# Fitting a Nanobody to the Helical Face of KhpA

A lone cysteine sits on the helical face of KhpA, an RNA-binding protein from the Patescibacteria group. Nonpolar side chains extend from it across the surface, bordered by lysines and arginines. This face is the target for a nanobody, whose variants are each compared with the baseline, the best design so far. All structures and mutational effects here come from computation, not measurement.

Target sequence: MKDFLLKIVTLIVDNPENVEILEEDEEGIKVYTISVPEEEMGRIIGKGGKVVNAIRCLARLKASKNKEKVMVRVNPKS

Starting nanobody: ELQLVESGGGLVQAGGSLTVSCAASGFISSIDLMGWSRQAPGKERELVAMIITGRIFYYADTVEGRFTISRDNAKNTLYLQMNSLKPEDTAMYYCVAFRILGGDENAPLYYYWGQGTQVTVSG

Here is the predicted structure of the unmutated complex.
Amino acid sequence: MKDFLLKIVTLIVDNPENVEILEEDEEGIKVYTISVPEEEMGRIIGKGGKVVNAIRCLARLKASKNKEKVMVRVNPKS
Amino acid sequence: ELQLVESGGGLVQAGGSLTVSCAASGFISSIDLMGWSRQAPGKERELVAMIITGRIFYYADTVEGRFTISRDNAKNTLYLQMNSLKPEDTAMYYCVAFRILGGDENAPLYYYWGQGTQVTVSG
């Protein structure tokens, strides 16, 4: 999952070397926090949130094959 | 209701090329996530290529550099150009589309799946 998300985010942002993805387990839910520089936030969210929502849909589809629940969060890097 | 019809599959020799097509009908103007999945006999489904929001192109590592996904919005048609085909590419190829209704982990996933087109690579 983490490598899958990183590959997609790398296609979206200008500076993929500044992207961090943290995986946490919160009560049986895998939570992936994607941290990007503030100047990349517009690219990762997209118009009307369509890009971040597409990432979430693909993550949920991939997780459903393994019968896992996932959550994807996007935060700016300070 | 969205309907997806795949075509263009067939038998091709290793090293050859083939283009598969997916004709979409119904409410496709709001579909921002479309692509191709494949399933080889005895294998799990694999996402092959996706167009995200019409401008972000994802490829599985196994096909990167050999396959090209494209979409003709005027014809509501999705294409997968497959070059340098290998016997390992033998699979049923499915067109897939997702309605993006929100990012909530509890929201239902609404996706559409075609009937598939068989691609067989000999050699």

Numbering runs sequentially along each chain and follows no antibody scheme. Target residues are always labelled as such; all others belong to the nanobody's framework or its binding loops, CDR1, CDR2 and CDR3.

## 1. L33V

In silico, the L33V variant's affinity is on par with the baseline. In CDR1, L33 rests against target A54 and L58. The shorter valine keeps only the alanine contact, while framework W113 picks up target L61. The extra reach of leucine appears dispensable, and the starting design stays.

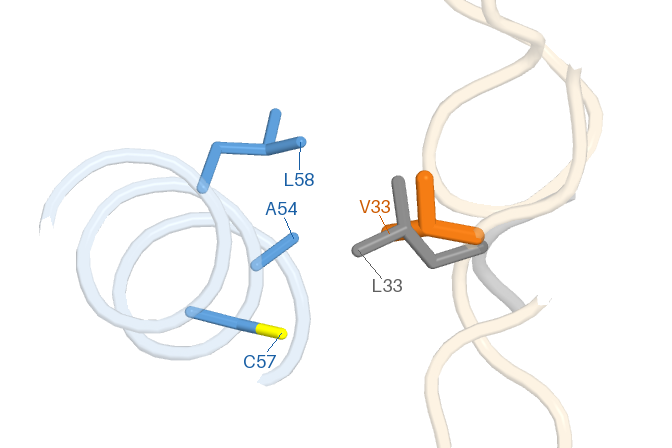
L33V, with the old side chain in gray, the new one in orange and target A54, C57 and L58 in blue. Throughout, dashed lines are the polar contacts of just the one model drawn; the text goes by what most predictions agree on, which may be fewer bonds.

## 2. T53V/L109A

After T53V/L109A, the binder is predicted to gain affinity over the baseline. In CDR2, valine lies against target K50 and V51 as threonine does, with a methyl replacing the hydroxyl. In CDR3, L109 covers target C57 and R60, whereas alanine only grazes the cysteine. A better nonpolar match or reduced crowding could be responsible. Both mutations are carried forward.

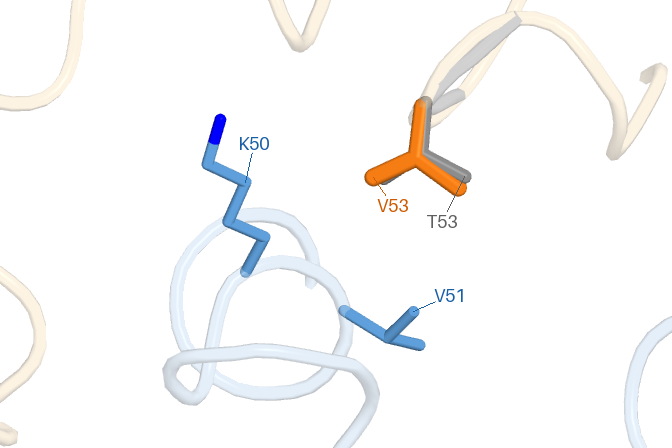
T53V beside target K50 and V51.

## 3. D32Q/G103Y

The D32Q/G103Y variant is expected to bind less tightly than the baseline. D32 in CDR1 forms a salt bridge with target K50, while neutral glutamine finds no lasting partner. In CDR3, tyrosine gives up glycine's backbone hydrogen bond to target N53. Either loss may matter, and new salt bridges elsewhere apparently do not compensate.

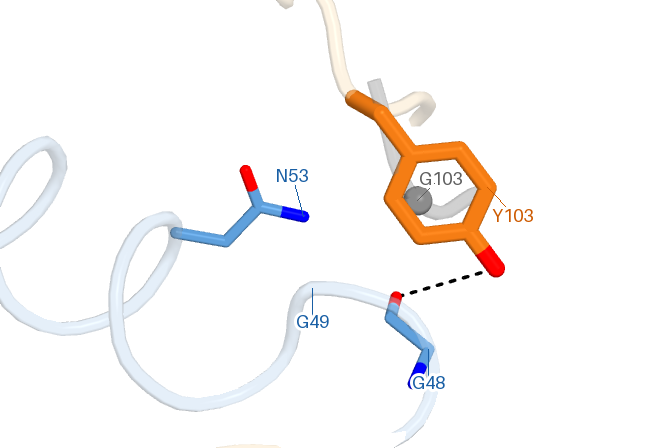
G103Y beside target G48, G49 and N53.

## 4. I56L/E105W

Computed affinity falls far below the baseline for I56L/E105W. Beforehand, I56 in CDR2 sits against target L11 and I12, and E105 in CDR3 pairs with target R56. Leucine moves a branch point and tryptophan replaces a charge with bulk, but the variant cannot be placed reliably on the target, so the cause remains open.

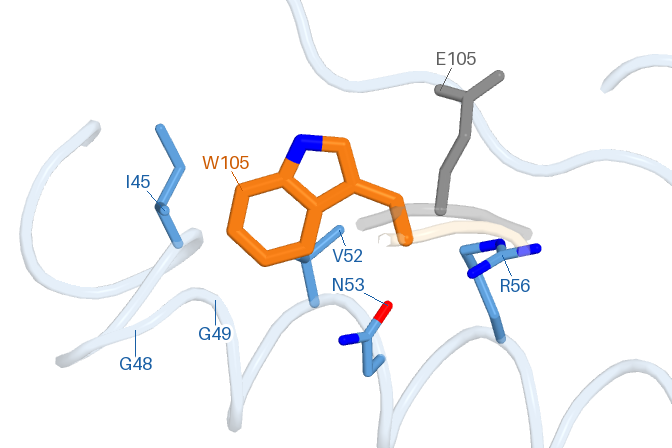
E105W near target I45, V52, N53 and R56.

## 5. G103N/D104Q

After G103N/D104Q, modelled affinity matches the baseline. Asparagine loses the backbone hydrogen bond from position 103 to target N53, and position 104 only brushes that residue before and after. This stretch of CDR3 seems tolerant of polar substitutions. Neither mutation is kept.

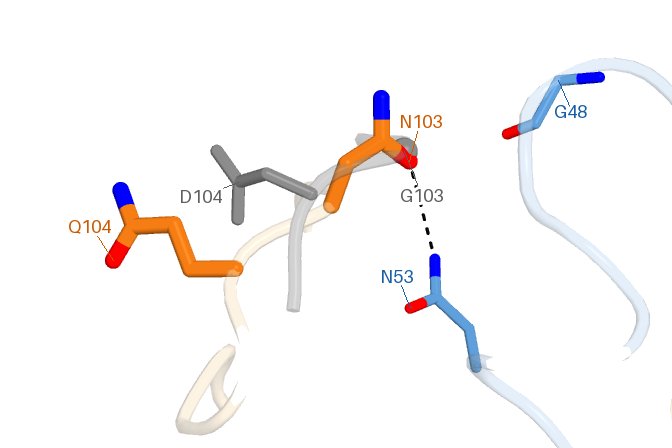
G103N/D104Q beside target G48 and N53.

## 6. L33V/N106E/Y110N

The L33V/N106E/Y110N variant is predicted to bind more tightly than the baseline, which it replaces. Valine loosens the contact with target A54, C57 and L58. In CDR3, position 106 goes from having no stable partner to a backbone hydrogen bond with target R60, while position 110 stays disengaged. Neighbouring Y111 gains a hydrogen bond to the backbone of target C57. Since L33V alone is neutral in variant 1, the CDR3 mutations are the likelier contributors, perhaps by resettling the loop.

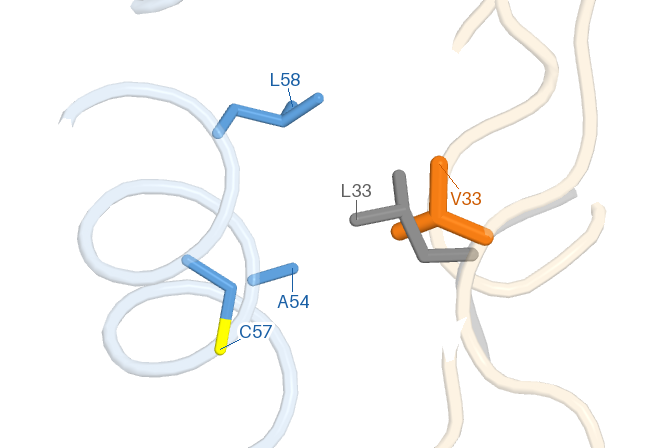
L33V beside target A54, C57 and L58.

## 7. D32I/Y58R

In silico, affinity declines sharply from the baseline with D32I/Y58R. Isoleucine cannot form the salt bridge that D32 makes with target K50. In CDR2, Y58 lies across target F4, K7 and I8, where arginine would bring a positive charge close to a lysine. Both are plausible liabilities, though no dependable complex emerges to distinguish them.

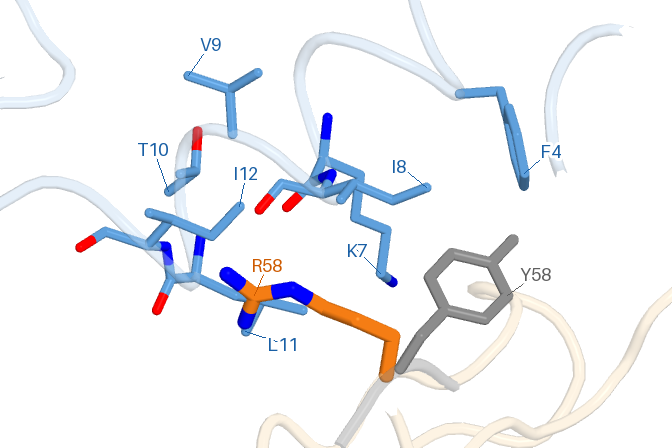
Y58R, laid onto the earlier design's pose, near target F4, K7, I8 and L11.

## 8. D32K/V53A/G103Y

After D32K/V53A/G103Y, the binder is expected to show a large loss in affinity against the baseline. K32 still touches target K50 but cannot pair with its charge. Alanine at 53 withdraws from the same lysine, while Y103 settles against target G48 and G49. Charge reversal is a reasonable suspect, although its effect is not isolated.

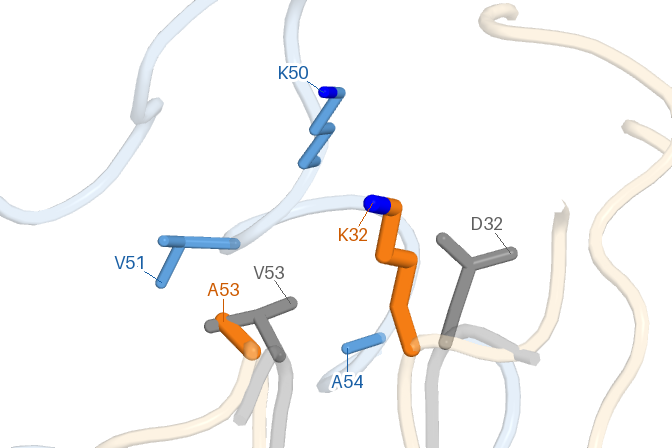
V53A and D32K beside target K50, V51 and A54.

## 9. D32K/Y59F/G102R

The D32K/Y59F/G102R variant is modelled as binding far less tightly than the baseline. K32 puts its positive charge near target K50, probably turning attraction into repulsion. F59 in CDR2 retains the hydrogen bond to target K7, which uses the backbone and needs no hydroxyl. In CDR3, R102 loses glycine's backbone bond to target N53, another possible cost.

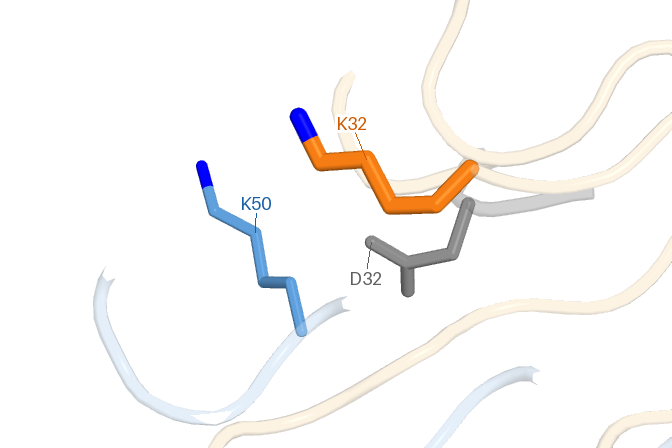
D32K beside target K50.

## 10. D32N/Y58F

Computed affinity for D32N/Y58F drops steeply relative to the baseline. Asparagine removes the charge facing target K50, and phenylalanine removes the hydroxyl from the ring lying on target F4, K7 and I8. Although both largely preserve shape, no convincing bound arrangement results. The charge, the hydroxyl or both appear to matter.

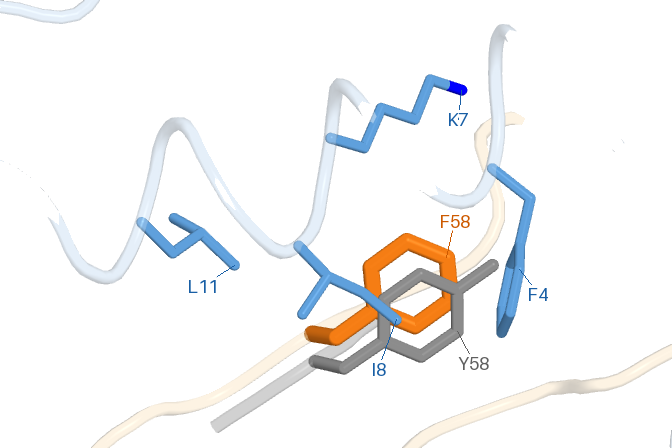
Y58F beside target F4, K7, I8 and L11.

## 11. F98I

After F98I, the binder shows a predicted gain in affinity over the baseline. This CDR3 phenylalanine contacts target C57 and L58, and isoleucine keeps only the cysteine. However, V33 now closes against target A54 and L58, and V53 reaches target V51. The smaller side chain may let the other loops seat better, outweighing lost polar contacts with target R60 and K65. F98I joins the baseline.

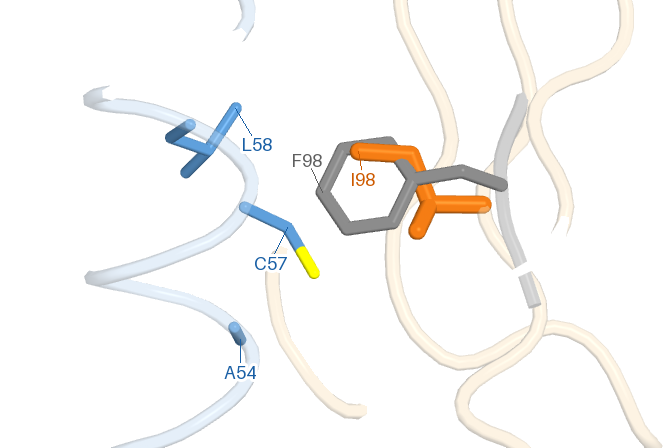
F98I beside target A54, C57 and L58.

## 12. I56T/F57D/I98E

The I56T/F57D/I98E variant is expected to bind much more weakly than the baseline. Before mutation, I56 covers target L11 and I12, F57 skims target L11, and I98 meets target C57. Polar or charged replacements would have to shed water against largely nonpolar partners. That is a likely penalty, but the variant yields no trustworthy complex in which to check it.

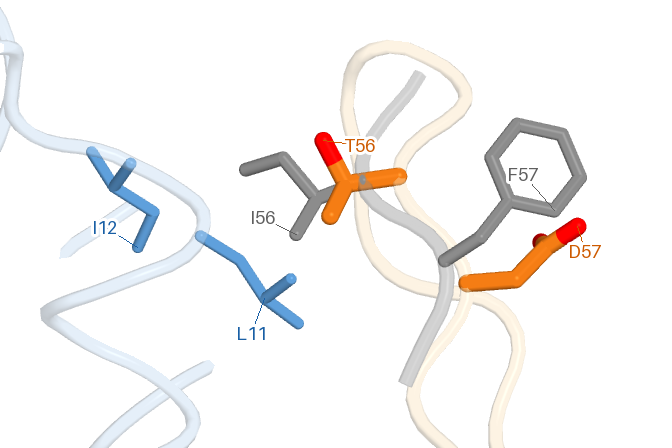
I56T/F57D beside target L11 and I12.

## 13. Y58E

In silico, Y58E lowers affinity far below the baseline. The aromatic ring spanning target F4, K7 and I8 gives way to a carboxylate, and the binder's placement becomes uncertain. Glutamate could in principle pair with the lysine, so this single mutation suggests that the patch needs tyrosine's broad surface more than an opposite charge.

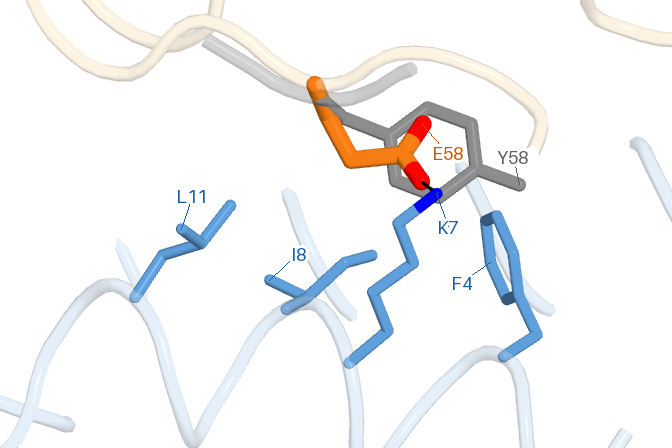
Y58E beside target F4, K7, I8 and L11.

## 14. I52N/G103T

After I52N/G103T, predicted affinity is far lower than the baseline's, with no well-defined binding mode. In the baseline, I52 of CDR2 presses on target L58, while G103 merely brushes target G48 and N53. Because position 103 accepts asparagine in variant 5, a polar amide facing the leucine is the stronger suspect, though branched threonine could also strain its loop.

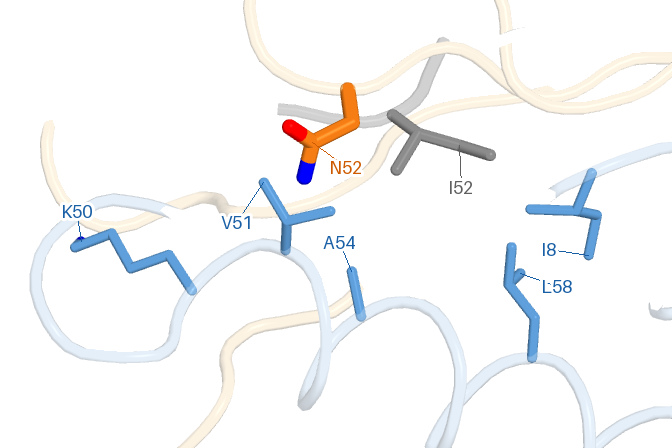
I52N near target I8, V51, A54 and L58.

## 15. V33E

The V33E variant is computed to bind less tightly than the baseline. Glutamate still contacts target A54 and L58, but brings a charge to a nonpolar spot. Adjacent D32 also loses its salt bridge to target K50. The cost may come from both burying an acid and disturbing its neighbour.

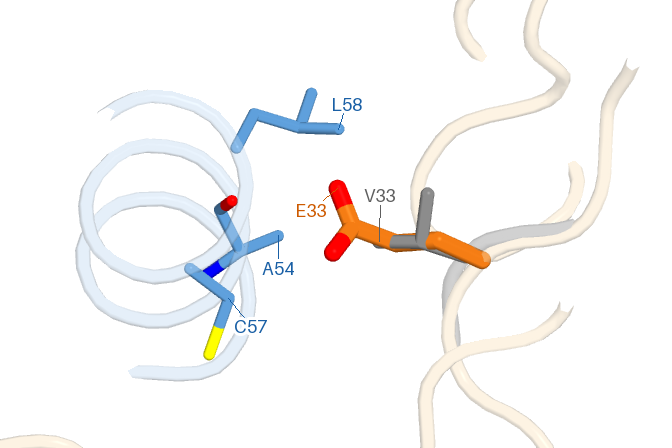
V33E beside target A54, C57 and L58.

## 16. I100S

Modelled affinity for I100S is level with the baseline. I100 in CDR3 leans on target N53 and A54 and makes a backbone hydrogen bond to target K50, whereas serine makes only glancing contact. Gains elsewhere, including I52 against target I8 and I98 against target L58, may offset the loss. The baseline keeps isoleucine.

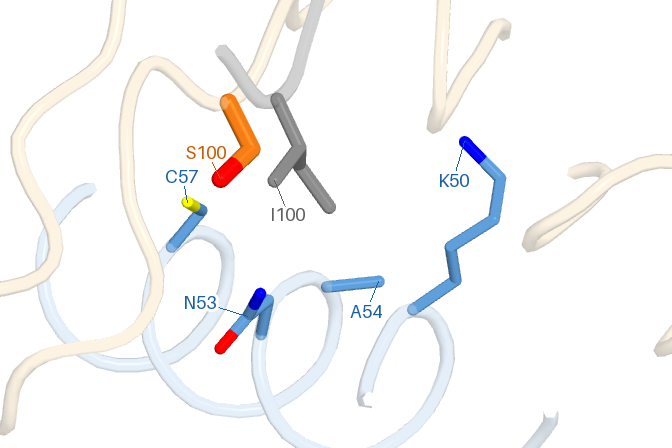
I100S beside target K50, N53, A54 and C57.

## 17. V53L/E106Q/Y111L

After V53L/E106Q/Y111L, the binder is expected to lose affinity relative to the baseline. L53 extends to target A54, while V33 loses its hold on target A54 and L58. Q106 gains a backbone hydrogen bond to target R60. L111 keeps target L61 but forfeits tyrosine's packing and hydrogen bond at target C57. Crowding at 53 or the missing tyrosine could explain the decline.

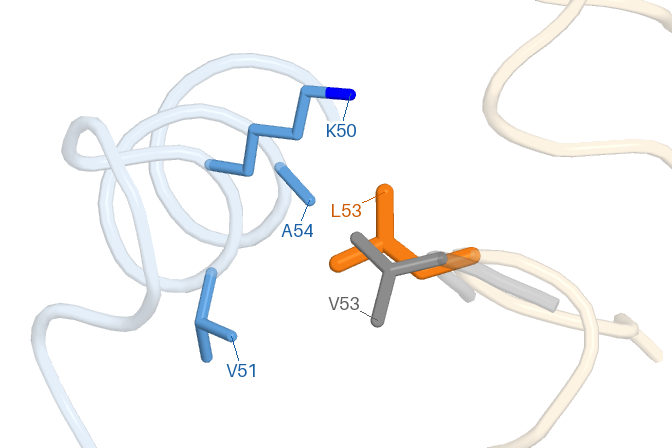
V53L beside target K50, V51 and A54.

## 18. A107L/Y111W

The A107L/Y111W variant is predicted to bind less tightly than the baseline. In CDR3, leucine spreads across target N53, R56, C57 and R60 but loses alanine's backbone bond to the asparagine. Tryptophan still covers target C57 and L61, without tyrosine's bond to the cysteine backbone. Added bulk seems a poor exchange for these hydrogen bonds.

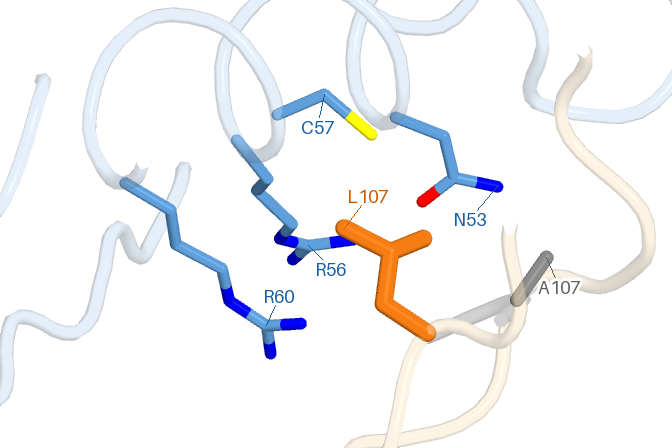
A107L beside target N53, R56, C57 and R60.

## 19. G103D/E106D

In silico, G103D/E106D has about the same affinity as the baseline. Both positions start with only slight contact; afterwards D103 rests on target G48 and D106 forms a salt bridge with target R60. The new ion pair may do little more than repay the cost of displacing water. Neither mutation is kept.

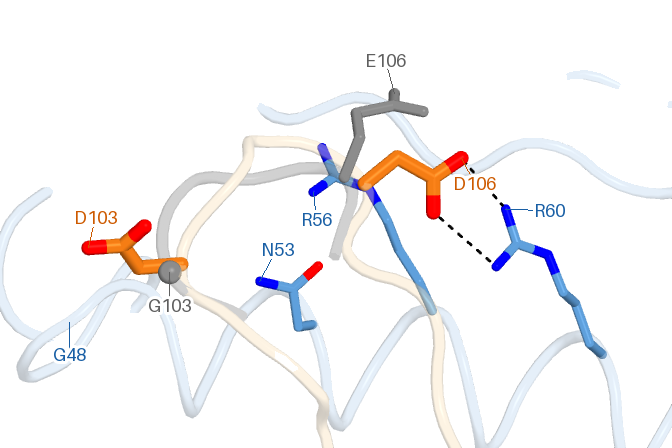
E106D and G103D near target G48, N53, R56 and R60.

## What KhpA wants from a binder

The best design is variant 11, carrying L33V/T53V/F98I/N106E/L109A/Y110N. Its predicted binding is far better than that of the start, and its modelled interface is moderately confident.

Final sequence: ELQLVESGGGLVQAGGSLTVSCAASGFISSIDVMGWSRQAPGKERELVAMIIVGRIFYYADTVEGRFTISRDNAKNTLYLQMNSLKPEDTAMYYCVAIRILGGDEEAPANYYWGQGTQVTVSG

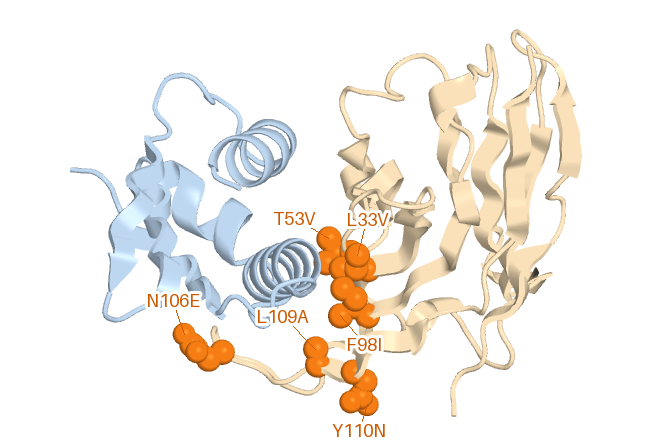
The final complex, with the target in pale blue, the binder in pale orange and side chains that differ from the start as orange spheres.

The predictions favor a nonpolar centre of moderate bulk: V33 on target A54 and L58, V53 on target K50 and V51, and isoleucine over phenylalanine at 98, beside target C57. They also favor tyrosine at 58, across target F4, K7 and I8. I52 and I56 extend this surface over target L58, L11 and I12, and Y111 combines packing with a hydrogen bond at target C57, although the evidence for 52, 53, 56 and 111 comes from combined mutations.

At the rim, the predictions favor aspartate at 32, facing target K50. Every variant replacing it fares worse, albeit always alongside other mutations. Framework D61 and E64 similarly pair with target K7 but are untested. Positions 100, 103 and 104 accept some polar substitutions without benefit.

The changes to avoid, on these predictions, are a positive or neutral residue at 32, an acid at 33 or 58, polar replacements in the CDR2 nonpolar patch, and larger CDR3 side chains that come at the expense of hydrogen bonds.